# Antibody Fv variants against a Bacteroidota thioredoxin family protein

Target, a thioredoxin family protein from Bacteroidota: MKWIELKEAGQLEAINKASSEKAQIIFKHSTQCNISADAMDEMNKMDAEAWYLDLLAHRDISNLIAEQYQIRHQSPQVLVIKNNEVVYHESHWRIKAEVIKEASAS

Starting Fv (heavy chain H: and light chain L:, each numbered sequentially): VH: EVQLVESGGGLVQPGGSLRLSCAASGFTDSYRYMHWVRQAPGKGLEWVARILSVFNITNYADSVKGRFTISADTSKNTAYLQMNSLRAEDTAVYYCARDSDDPDEDGFLYWGQGTLVTVSS VL: DIQMTQSPSSLSASVGDRVTITCRASQDIGDELAWYQQKPGKAPKLLIYSATSLQSGVPSRFSGSGSGTDFTLTISSLQPEDFATYYCQQDLDEHLTFGQGTKVEIK

This is the structural model for those sequences.
């Protein structure tokens, strides 16, 4: 897994634009949550690129994601974006690398 | 018109085996988990096992791990619970349940009617 | 595993009463809590998801509140059809757990 830090609100516009060419993956993570650590281990099974959002440092970006895509905030949470739309999202123990890989394809 | 229908319950001796089925209909999303939840007579609810059938991803409660196996046949929209080495404490009504359709919503929106398993000598 | 403790284990109330049932988690579960109603001989029915959100088709006299470790289910005006056992459930941990149940009896 190659992680790109999501730390500026302007990057959401870049993510949306890039999502027209290639599926974009956002992963919300908290270092104070053992459930987030288990989800991070699951994500790291993938050979892919994803945006890493530190929820403790960037709650404002997390709120913007929830508002922009109309998806309730959860922690940890993964979102797969294609053509400016979330085509898959999941949280906690339900986050599975095999599902994200399939949702990201084509 | 969404339905879950359990079958396969019955009377079995300690150490025996039994296979439960949960037939699902009316669902359009294959990325949601199917669960087995049991309830001993006069007792509360206990989560037993779950499966994400498309990828055969499973998990079990510690009380049944190694004895029970959850599986699915996606062509039949059916989940199964193979119960081996049954004990008296496994006596319960076994429900199948399914996640809510929307990942934003937690909890089990869909439940079957339950099937009774009695483990008695 | 996260333990869920409900209180009280049972209660009796009259039609029209306000009823509260509490659920405590052994650790912070955020808002990852569901409430179920179960009538005798029936499967559980989802009432509340995400601690506070009312499931579609559930009467508005039901409400949920709380976050973190302490949660409450409220029935604002108890009806005869609300005779049932109520369960909370955490959905955060991979080993899902229910509270032990609260039986509500109508006087």
């Amino acid at each position: 897994m190659k992680w790109i830090e999501l730390k500026e609100a302007g990057q959401l516009e870049a993510i949306n634009k890039a999502s027209s060419e290639k599926a974009q993956i956002i992963f919300k993570h908290s270092t104070q949550c053992n459930i987030s650590a288990d989800a991070m281990d699951e994500m790291n099974k993938m050979d892919a690129e994803a945006w890493y959002l530190d929820l403790l440092a960037h709650r404002d970006i997390s709120n913007l994601i929830a508002e922009q895509y109309q998806i309730r905030h959860q922690s940890p949470q993964v979102l797969v974006i294609k053509n400016n739309e979330v085509v898959y999202h999941e949280s906690h123990w339900r986050i599975k690398a095999e599902v994200i890989k399939e949702a990201s394809a084509s | 018109e969404v339905q879950l229908v359990e079958s396969g319950g019955g009377l079995v001796q300690p150490g025996g085996s039994l296979r439960l089925s949960c037939a699902a209909s009316g669902f359009t999303d294959s990325y949601r988990y199917m669960h087995w939840v049991r309830q001993a007579p006069g007792k509360g609810l206990e989560w037993v096992a779950r499966i994400l059938s498309v990828f055969n991803i499973t998990n079990y409660a510690d009380s049944v791990k190694g004895r029970f196996t959850i599986s699915a046949d996606t062509s039949k929209n059916t989940a199964y619970l193979q119960m081996n080495s049954l004990r008296a404490e496994d006596t319960a009504v076994y429900y199948c349940a399914r996640d809510s359709d929307d990942p934003d919503e937690d909890g089990f929106l869909y439940w079957g009617q339950g099937t009774l398993v009695t483990v008695s000598s | 595993d996260i333990q869920m403790t409900q209180s009280p284990s049972s209660l009796s109330a009259s039609v029209g009463d306000r009823v509260t049932i509490t659920c405590r988690a052994s650790q912070d579960i955020g808002d990852e809590l569901a409430w179920y109603q179960q009538k005798p001989g029936k499967a559980p029915k989802l009432l509340i998801y995400s601690a506070t959100s009312l499931q579609s088709g559930v009467p508005s006299r039901f409400s949920g509140s709380g976050s973190g470790t302490d949660f409450t289910l409220t029935i604002s005006s108890l009806q005869p059809e609300d005779f049932a056992t109520y369960y909370c459930q955490q959905d955060l941990d991979e080993h899902l757990t229910f509270g032990q149940g609260t039986k509500v009896e109508i006087k």

All structures and binding outcomes described here are computational predictions, and none was measured experimentally.

## H:Asp104 to Met

The starting Fv served as the first template, and H:Asp104 in CDR-H3 was changed to Met. The aspartate lay against target Ile71 and Arg72 and formed hydrogen bonds with Arg72 and His89. The variant was predicted to bind much more weakly, and the template was kept. No reliable binding geometry emerged, so new contacts could not be assigned. A long, nonpolar side chain may have been hard to accommodate at this largely polar site.

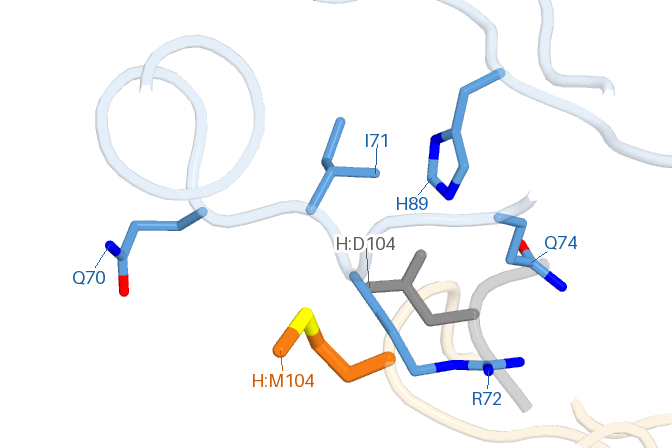
H:Asp104 to Met, overlaid on the template's pose near target Ile71, Arg72 and His89, with the old side chain in gray, the new one in orange and target residues in blue. Dashes in these pictures mark polar contacts in a single prediction; some don't hold up in repeat predictions, and the text doesn't count them.

## H:Pro103 to Leu

H:Pro103, also in CDR-H3, rested on target His89 and was replaced by Leu. Predicted affinity was lower, and the change was discarded. Leucine still reached His89, and L:Asp91 gained a hydrogen bond to target Trp93. However, H:Asp104 lost its hydrogen bonding to target Arg72, and H:Phe55's neighbor loop, CDR-H1, lost the contact between H:Tyr33 and target Arg94. Proline restricts the backbone, and its ring probably helped hold CDR-H3 in a shape that suited the target.

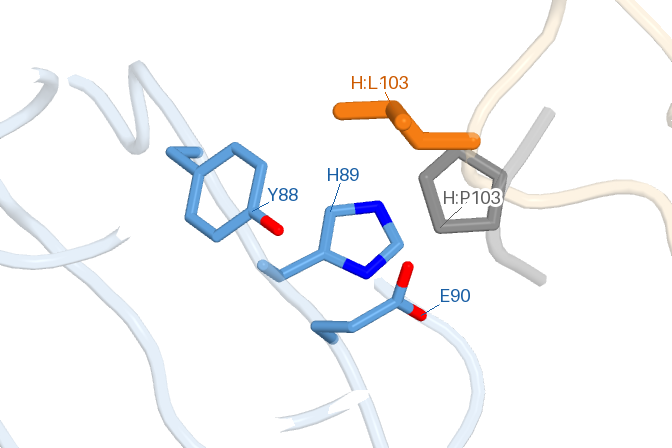
H:Pro103 to Leu, with target Tyr88, His89 and Glu90.

## H:Phe55 to Leu and H:Ile57 to Met

This variant combined two CDR-H2 changes, H:Phe55 to Leu and H:Ile57 to Met. The phenylalanine covered Glu98, Val99 and Glu102 on a target helix, while the isoleucine touched target Lys96. The pair was expected to reduce affinity and was not retained. H:Leu55 kept Glu98 and Val99 but fell short of Glu102, and H:Met57 contacted both Lys96 and Glu98. L:Asp91 again gained a hydrogen bond to target Trp93. Poorer coverage of the helix was a plausible cause, although this variant could not separate the changes.

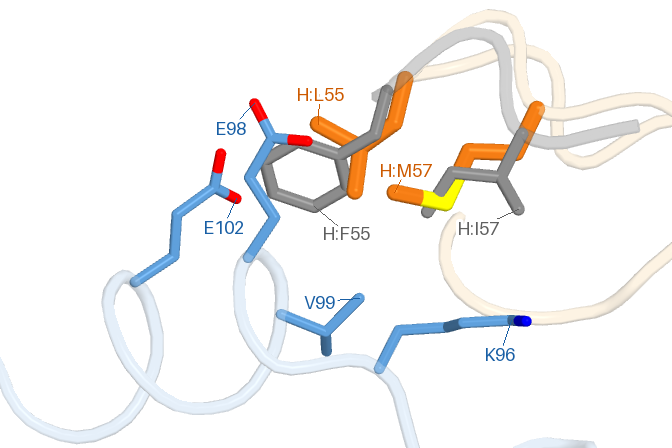
H:Phe55 to Leu and H:Ile57 to Met, with target Lys96, Glu98, Val99 and Glu102.

## H:Arg50 to Lys and L:Glu94 to Gly

H:Arg50 in CDR-H2 became Lys, and L:Glu94 in CDR-L3 became Gly. Both original side chains were in contact with target Trp93. Together the changes were predicted to be strongly deleterious, leaving the template in place. The complex could not be modelled with confidence. Lysine lacks arginine's flat guanidinium group and glycine has no side chain, so either change may have eroded the pocket around the tryptophan.

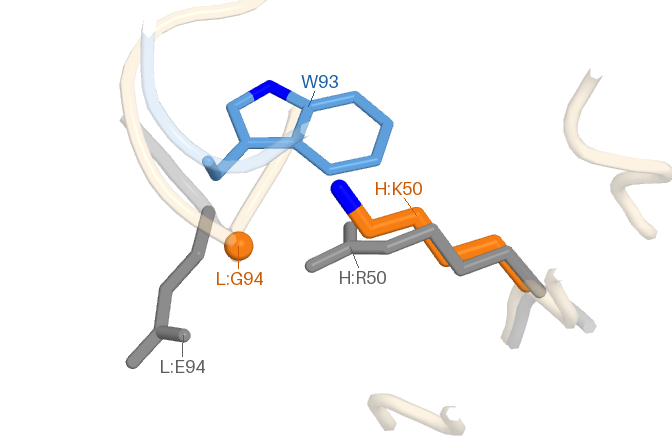
H:Arg50 to Lys and L:Glu94 to Gly, overlaid on the template's pose around target Trp93.

## H:Ile57 to Phe and H:Asp99 to Lys

H:Ile57, which touched target Lys96, was changed to Phe, and H:Asp99, which formed a salt bridge from CDR-H3 to target Arg94, was changed to Lys. Predicted affinity was far lower, and neither change was kept. The model gave no dependable pose. Placing a positive charge opposite Arg94 would be expected to turn attraction into repulsion, but the bulkier ring at H:57 may also have contributed.

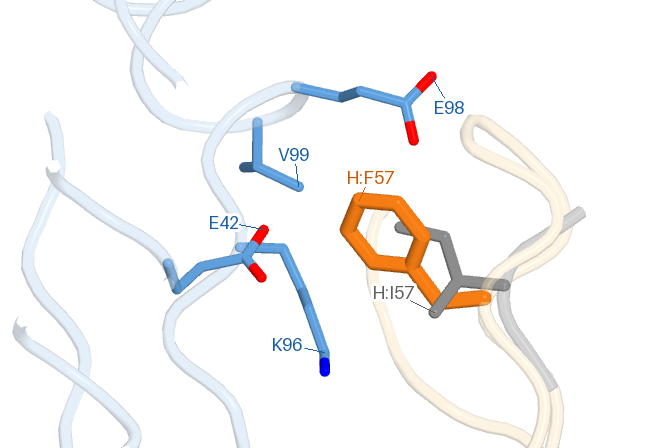
H:Ile57 to Phe, overlaid on the template's pose near target Lys96, Glu98 and Val99.

## H:Tyr33 to Phe and L:Leu92 to Phe

Phenylalanine replaced both H:Tyr33 in CDR-H1 and L:Leu92 in CDR-L3. The tyrosine lay against target Trp93 and Arg94, and the leucine against target Ile35 and His92. This variant was predicted to bind far more weakly and was set aside. Its placement on the target was uncertain. One change removed only a hydroxyl, whereas the other introduced a larger, rigid side chain, so crowding at L:92 was a possible but unproven explanation.

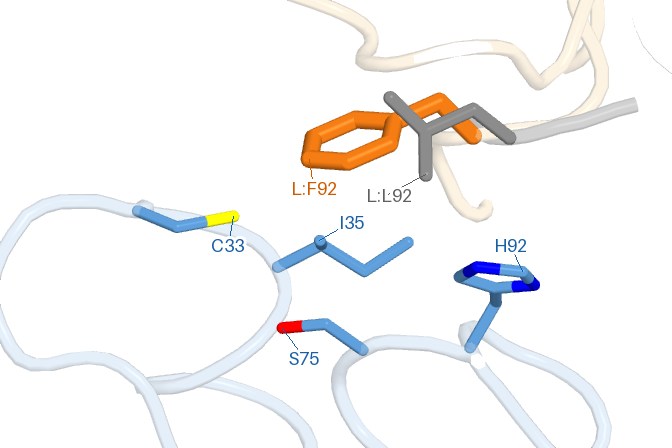
L:Leu92 to Phe, with target Cys33, Ile35, Ser75 and His92.

## H:Asp104 to Ser

H:Asp104, with its contacts to target Ile71, Arg72 and His89, was changed to Ser. The variant was predicted to bind more tightly and became the template. Serine retained only a hydrogen bond from its backbone to Arg72, so the contacts alone did not explain the gain. Taken with the methionine variant, the result suggested that the site preferred a small polar residue. The aspartate's interactions may not have repaid the cost of partly burying its charge.

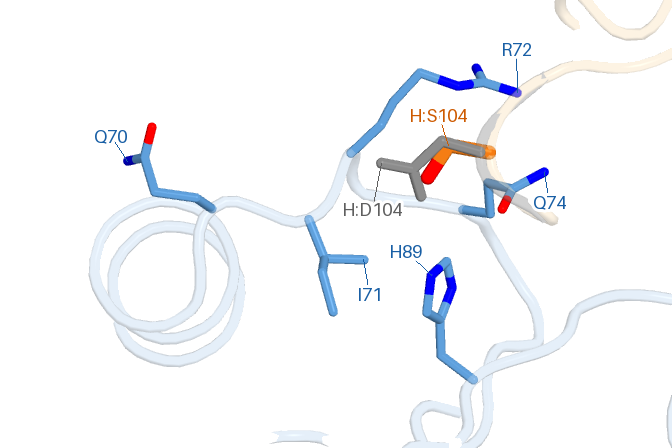
H:Asp104 to Ser, with target Ile71, Arg72 and His89.

## H:Tyr33 to Phe and H:Val54 to Lys

On the H:Ser104 template, H:Tyr33 was changed to Phe and H:Val54 to Lys. The tyrosine touched target Trp93 and Arg94, whereas the CDR-H2 valine had no consistent contact with the target. The combination was expected to enhance affinity, and both changes were carried forward. H:Phe33 preserved the tyrosine's contacts and added target Lys96, while H:Lys54 formed a salt bridge with target Glu102. A long cationic side chain plausibly suited this acidic stretch of helix, though either change could have been responsible.

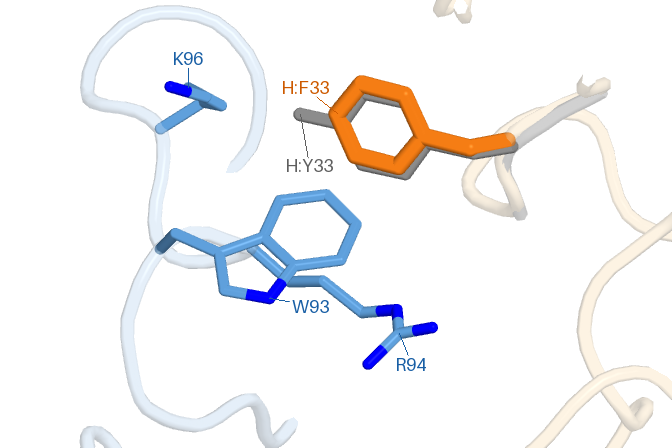
H:Tyr33 to Phe, with target Trp93, Arg94 and Lys96.

## H:Phe33 to Tyr

H:Phe33, in contact with target Trp93, Arg94 and Lys96, was returned to Tyr while H:Lys54 remained. The reversion was predicted to be about neutral, and the template kept Phe. Tyrosine touched Trp93 and Arg94 but not Lys96. H:His35 lost contact with Trp93, while the backbone of L:Asp93 gained a hydrogen bond to it. Either ring therefore appeared acceptable. This pointed to H:Lys54 as the main source of the preceding gain and, less directly, to L:Phe92 as the liability in the earlier double phenylalanine variant.

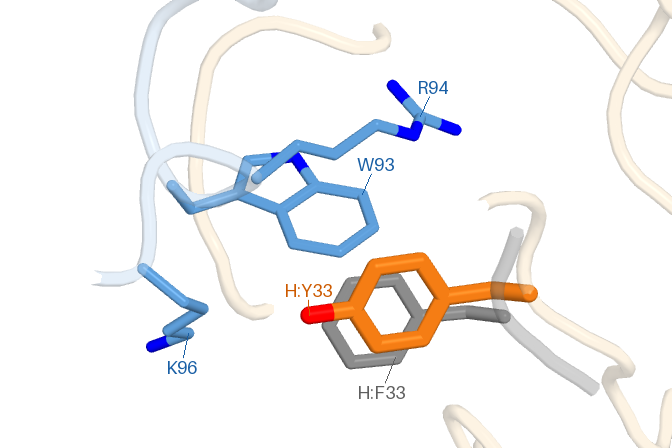
H:Phe33 to Tyr, with target Trp93, Arg94 and Lys96.

## H:Phe55 to Leu

H:Phe55, spanning target Glu98, Val99 and Glu102, was changed to Leu, this time alone. Predicted affinity fell sharply, and phenylalanine was retained. As before, leucine did not reach Glu102. H:Tyr31 also lost a contact that it made with target Tyr88 in this template. The broad aromatic ring probably covered the helix, and supported nearby CDR-H1, better than a smaller aliphatic group could.

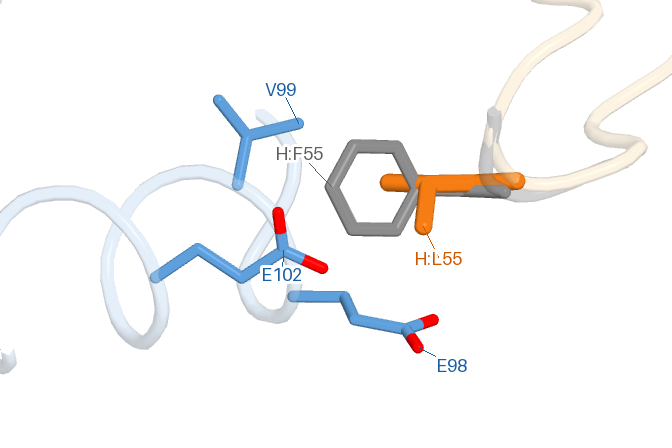
H:Phe55 to Leu, with target Glu98, Val99 and Glu102.

## H:Arg32 to Tyr

H:Arg32 in CDR-H1 was replaced by Tyr. The arginine formed a salt bridge with target Glu90 but also sat near the like charge of target Arg94. The change was expected to reduce affinity greatly and was dropped. Tyrosine made no persistent contact with the target. Pairing with Glu90 apparently mattered more than any repulsion from Arg94.

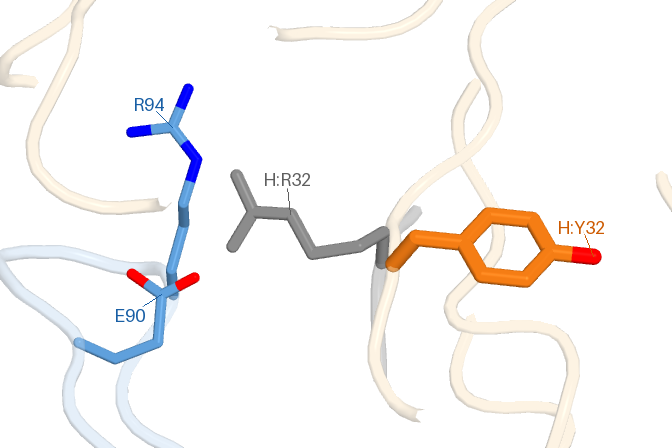
H:Arg32 to Tyr, with target Glu90 and Arg94.

## H:Tyr31 to Asn and H:Lys54 to Tyr

H:Tyr31 in CDR-H1 was changed to Asn, together with H:Lys54 to Tyr. In the template, H:Tyr31 lay against target Tyr88, Val99 and Glu102 and was hydrogen-bonded to Glu102, the salt-bridge partner of H:Lys54. The variant was predicted to bind much more weakly, so the template stood. No well-defined complex was obtained. Losing the aromatic surface and the positive charge probably loosened the hold on the helix, but their separate effects were unresolved.

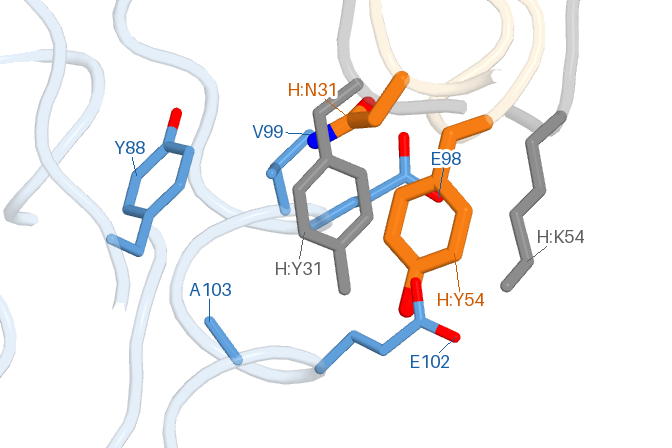
H:Tyr31 to Asn and H:Lys54 to Tyr, overlaid on the template's pose near target Tyr88, Val99 and Glu102.

## H:Pro103 to Glu

H:Pro103, which in this template touched target Glu90 as well as His89, was changed to Glu. This was predicted to be highly deleterious and was not adopted. Glutamate kept only the His89 contact. Like leucine, it removed proline's backbone constraint, and it also brought a negative charge near Glu90, which may have added to the penalty.

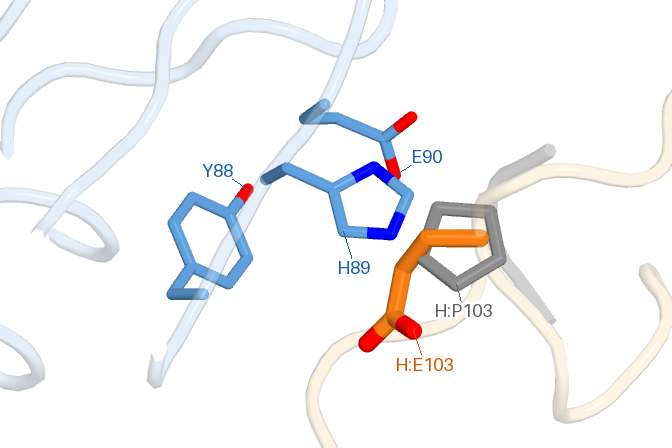
H:Pro103 to Glu, with target Tyr88, His89 and Glu90.

## H:Gly107 to Ala

H:Gly107 in CDR-H3, which made no lasting contact with the target, was changed to Ala. Predicted affinity was higher, and the variant became the template. Alanine likewise stayed clear of the target, but the adjacent H:Asp106 gained hydrogen bonds to target Gln74 and Ser91. That aspartate also approached the like charge of target Glu90, and L:Glu32 lost its hydrogen bond to target His92. The effect was probably indirect, with the less flexible alanine favoring a loop shape that presented H:Asp106 to the target.

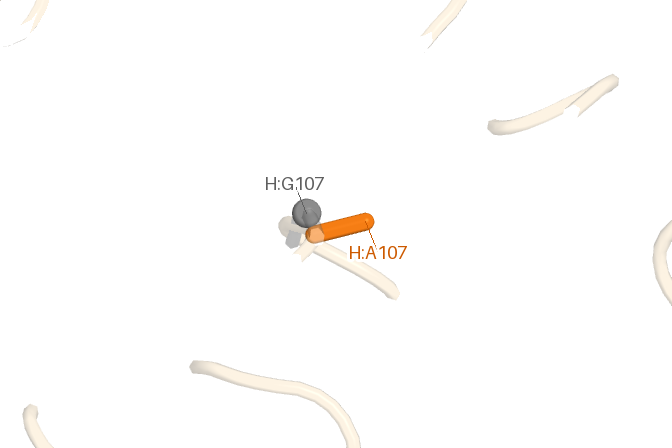
H:Gly107 to Ala, with no target residue near enough to be drawn.

## H:Phe33 to Met and H:Asp99 to Gly

H:Phe33, which contacted target Trp93, Arg94 and Lys96, became Met, and H:Asp99, the salt-bridge partner of Arg94, became Gly. The pair was expected to lower affinity substantially and was rejected. Methionine touched only Trp93, and glycine made no stable contact. H:His35 also lost Trp93, and H:Tyr31 lost its packing and hydrogen bond with target Glu102. Both changes removed interactions with Arg94, a likely cause of the decline, although neither was tested alone.

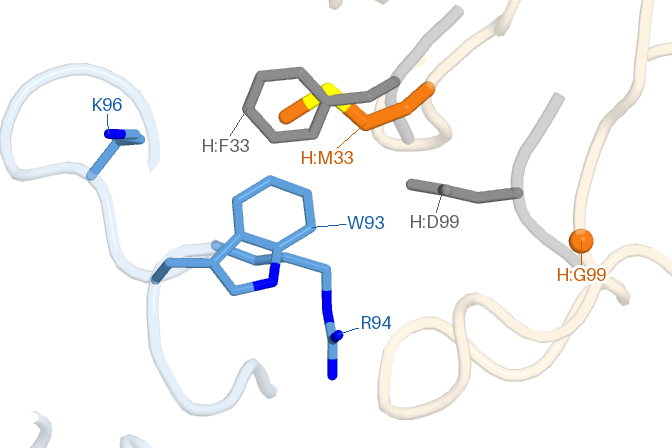
H:Phe33 to Met and H:Asp99 to Gly, with target Trp93, Arg94 and Lys96.

## Final design and interface preferences

The best design carried H:Tyr33 to Phe, H:Val54 to Lys, H:Asp104 to Ser and H:Gly107 to Ala, with the light chain unchanged. It was modelled with a confident interface and predicted to bind much more tightly than the starting Fv.

Final Fv: VH: EVQLVESGGGLVQPGGSLRLSCAASGFTDSYRFMHWVRQAPGKGLEWVARILSKFNITNYADSVKGRFTISADTSKNTAYLQMNSLRAEDTAVYYCARDSDDPSEDAFLYWGQGTLVTVSS VL: DIQMTQSPSSLSASVGDRVTITCRASQDIGDELAWYQQKPGKAPKLLIYSATSLQSGVPSRFSGSGSGTDFTLTISSLQPEDFATYYCQQDLDEHLTFGQGTKVEIK

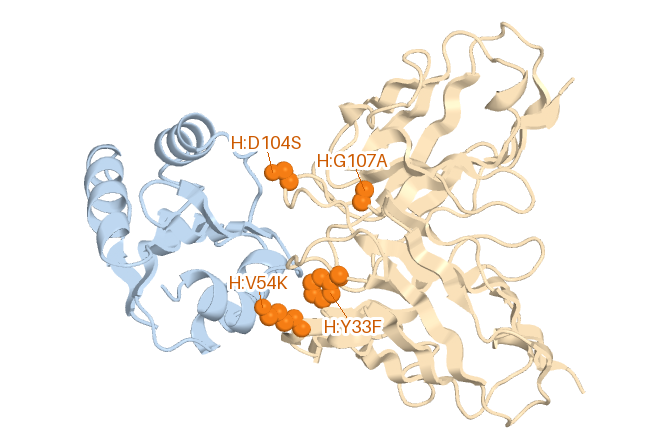
The final complex, with the target in pale blue, the Fv in pale orange and side chains that differ from the start as orange spheres.

The predictions favored an interface centered on the target loop bearing Trp93 and Arg94. Trp93 was surrounded by H:Phe33, H:His35, H:Arg50, L:Glu94 and L:Leu96, with either Phe or Tyr acceptable at H:33. Arg94 was met by the acidic H:Asp99, H:Asp106 and L:Asp91. Nearby, target Arg72 paired with L:Asp31 and L:Glu32, although these residues were never varied.

On the target's acidic side, the models favored positive charges, with H:Arg32 opposite Glu90 and H:Lys54 opposite Glu102, and aromatic cover from H:Phe55 and H:Tyr31 over the helix around Val99. In CDR-H3 they favored Pro at H:103, a small polar residue at H:104 and Ala over Gly at H:107.

The predictions argued against shrinking H:Phe55, replacing H:Pro103, removing the charge of H:Arg32 or placing a long hydrophobic side chain at H:104. With less certainty, because the changes came in pairs, they also disfavored enlarging L:Leu92, losing H:Tyr31 or the acid at H:99, and trimming the side chains around target Trp93.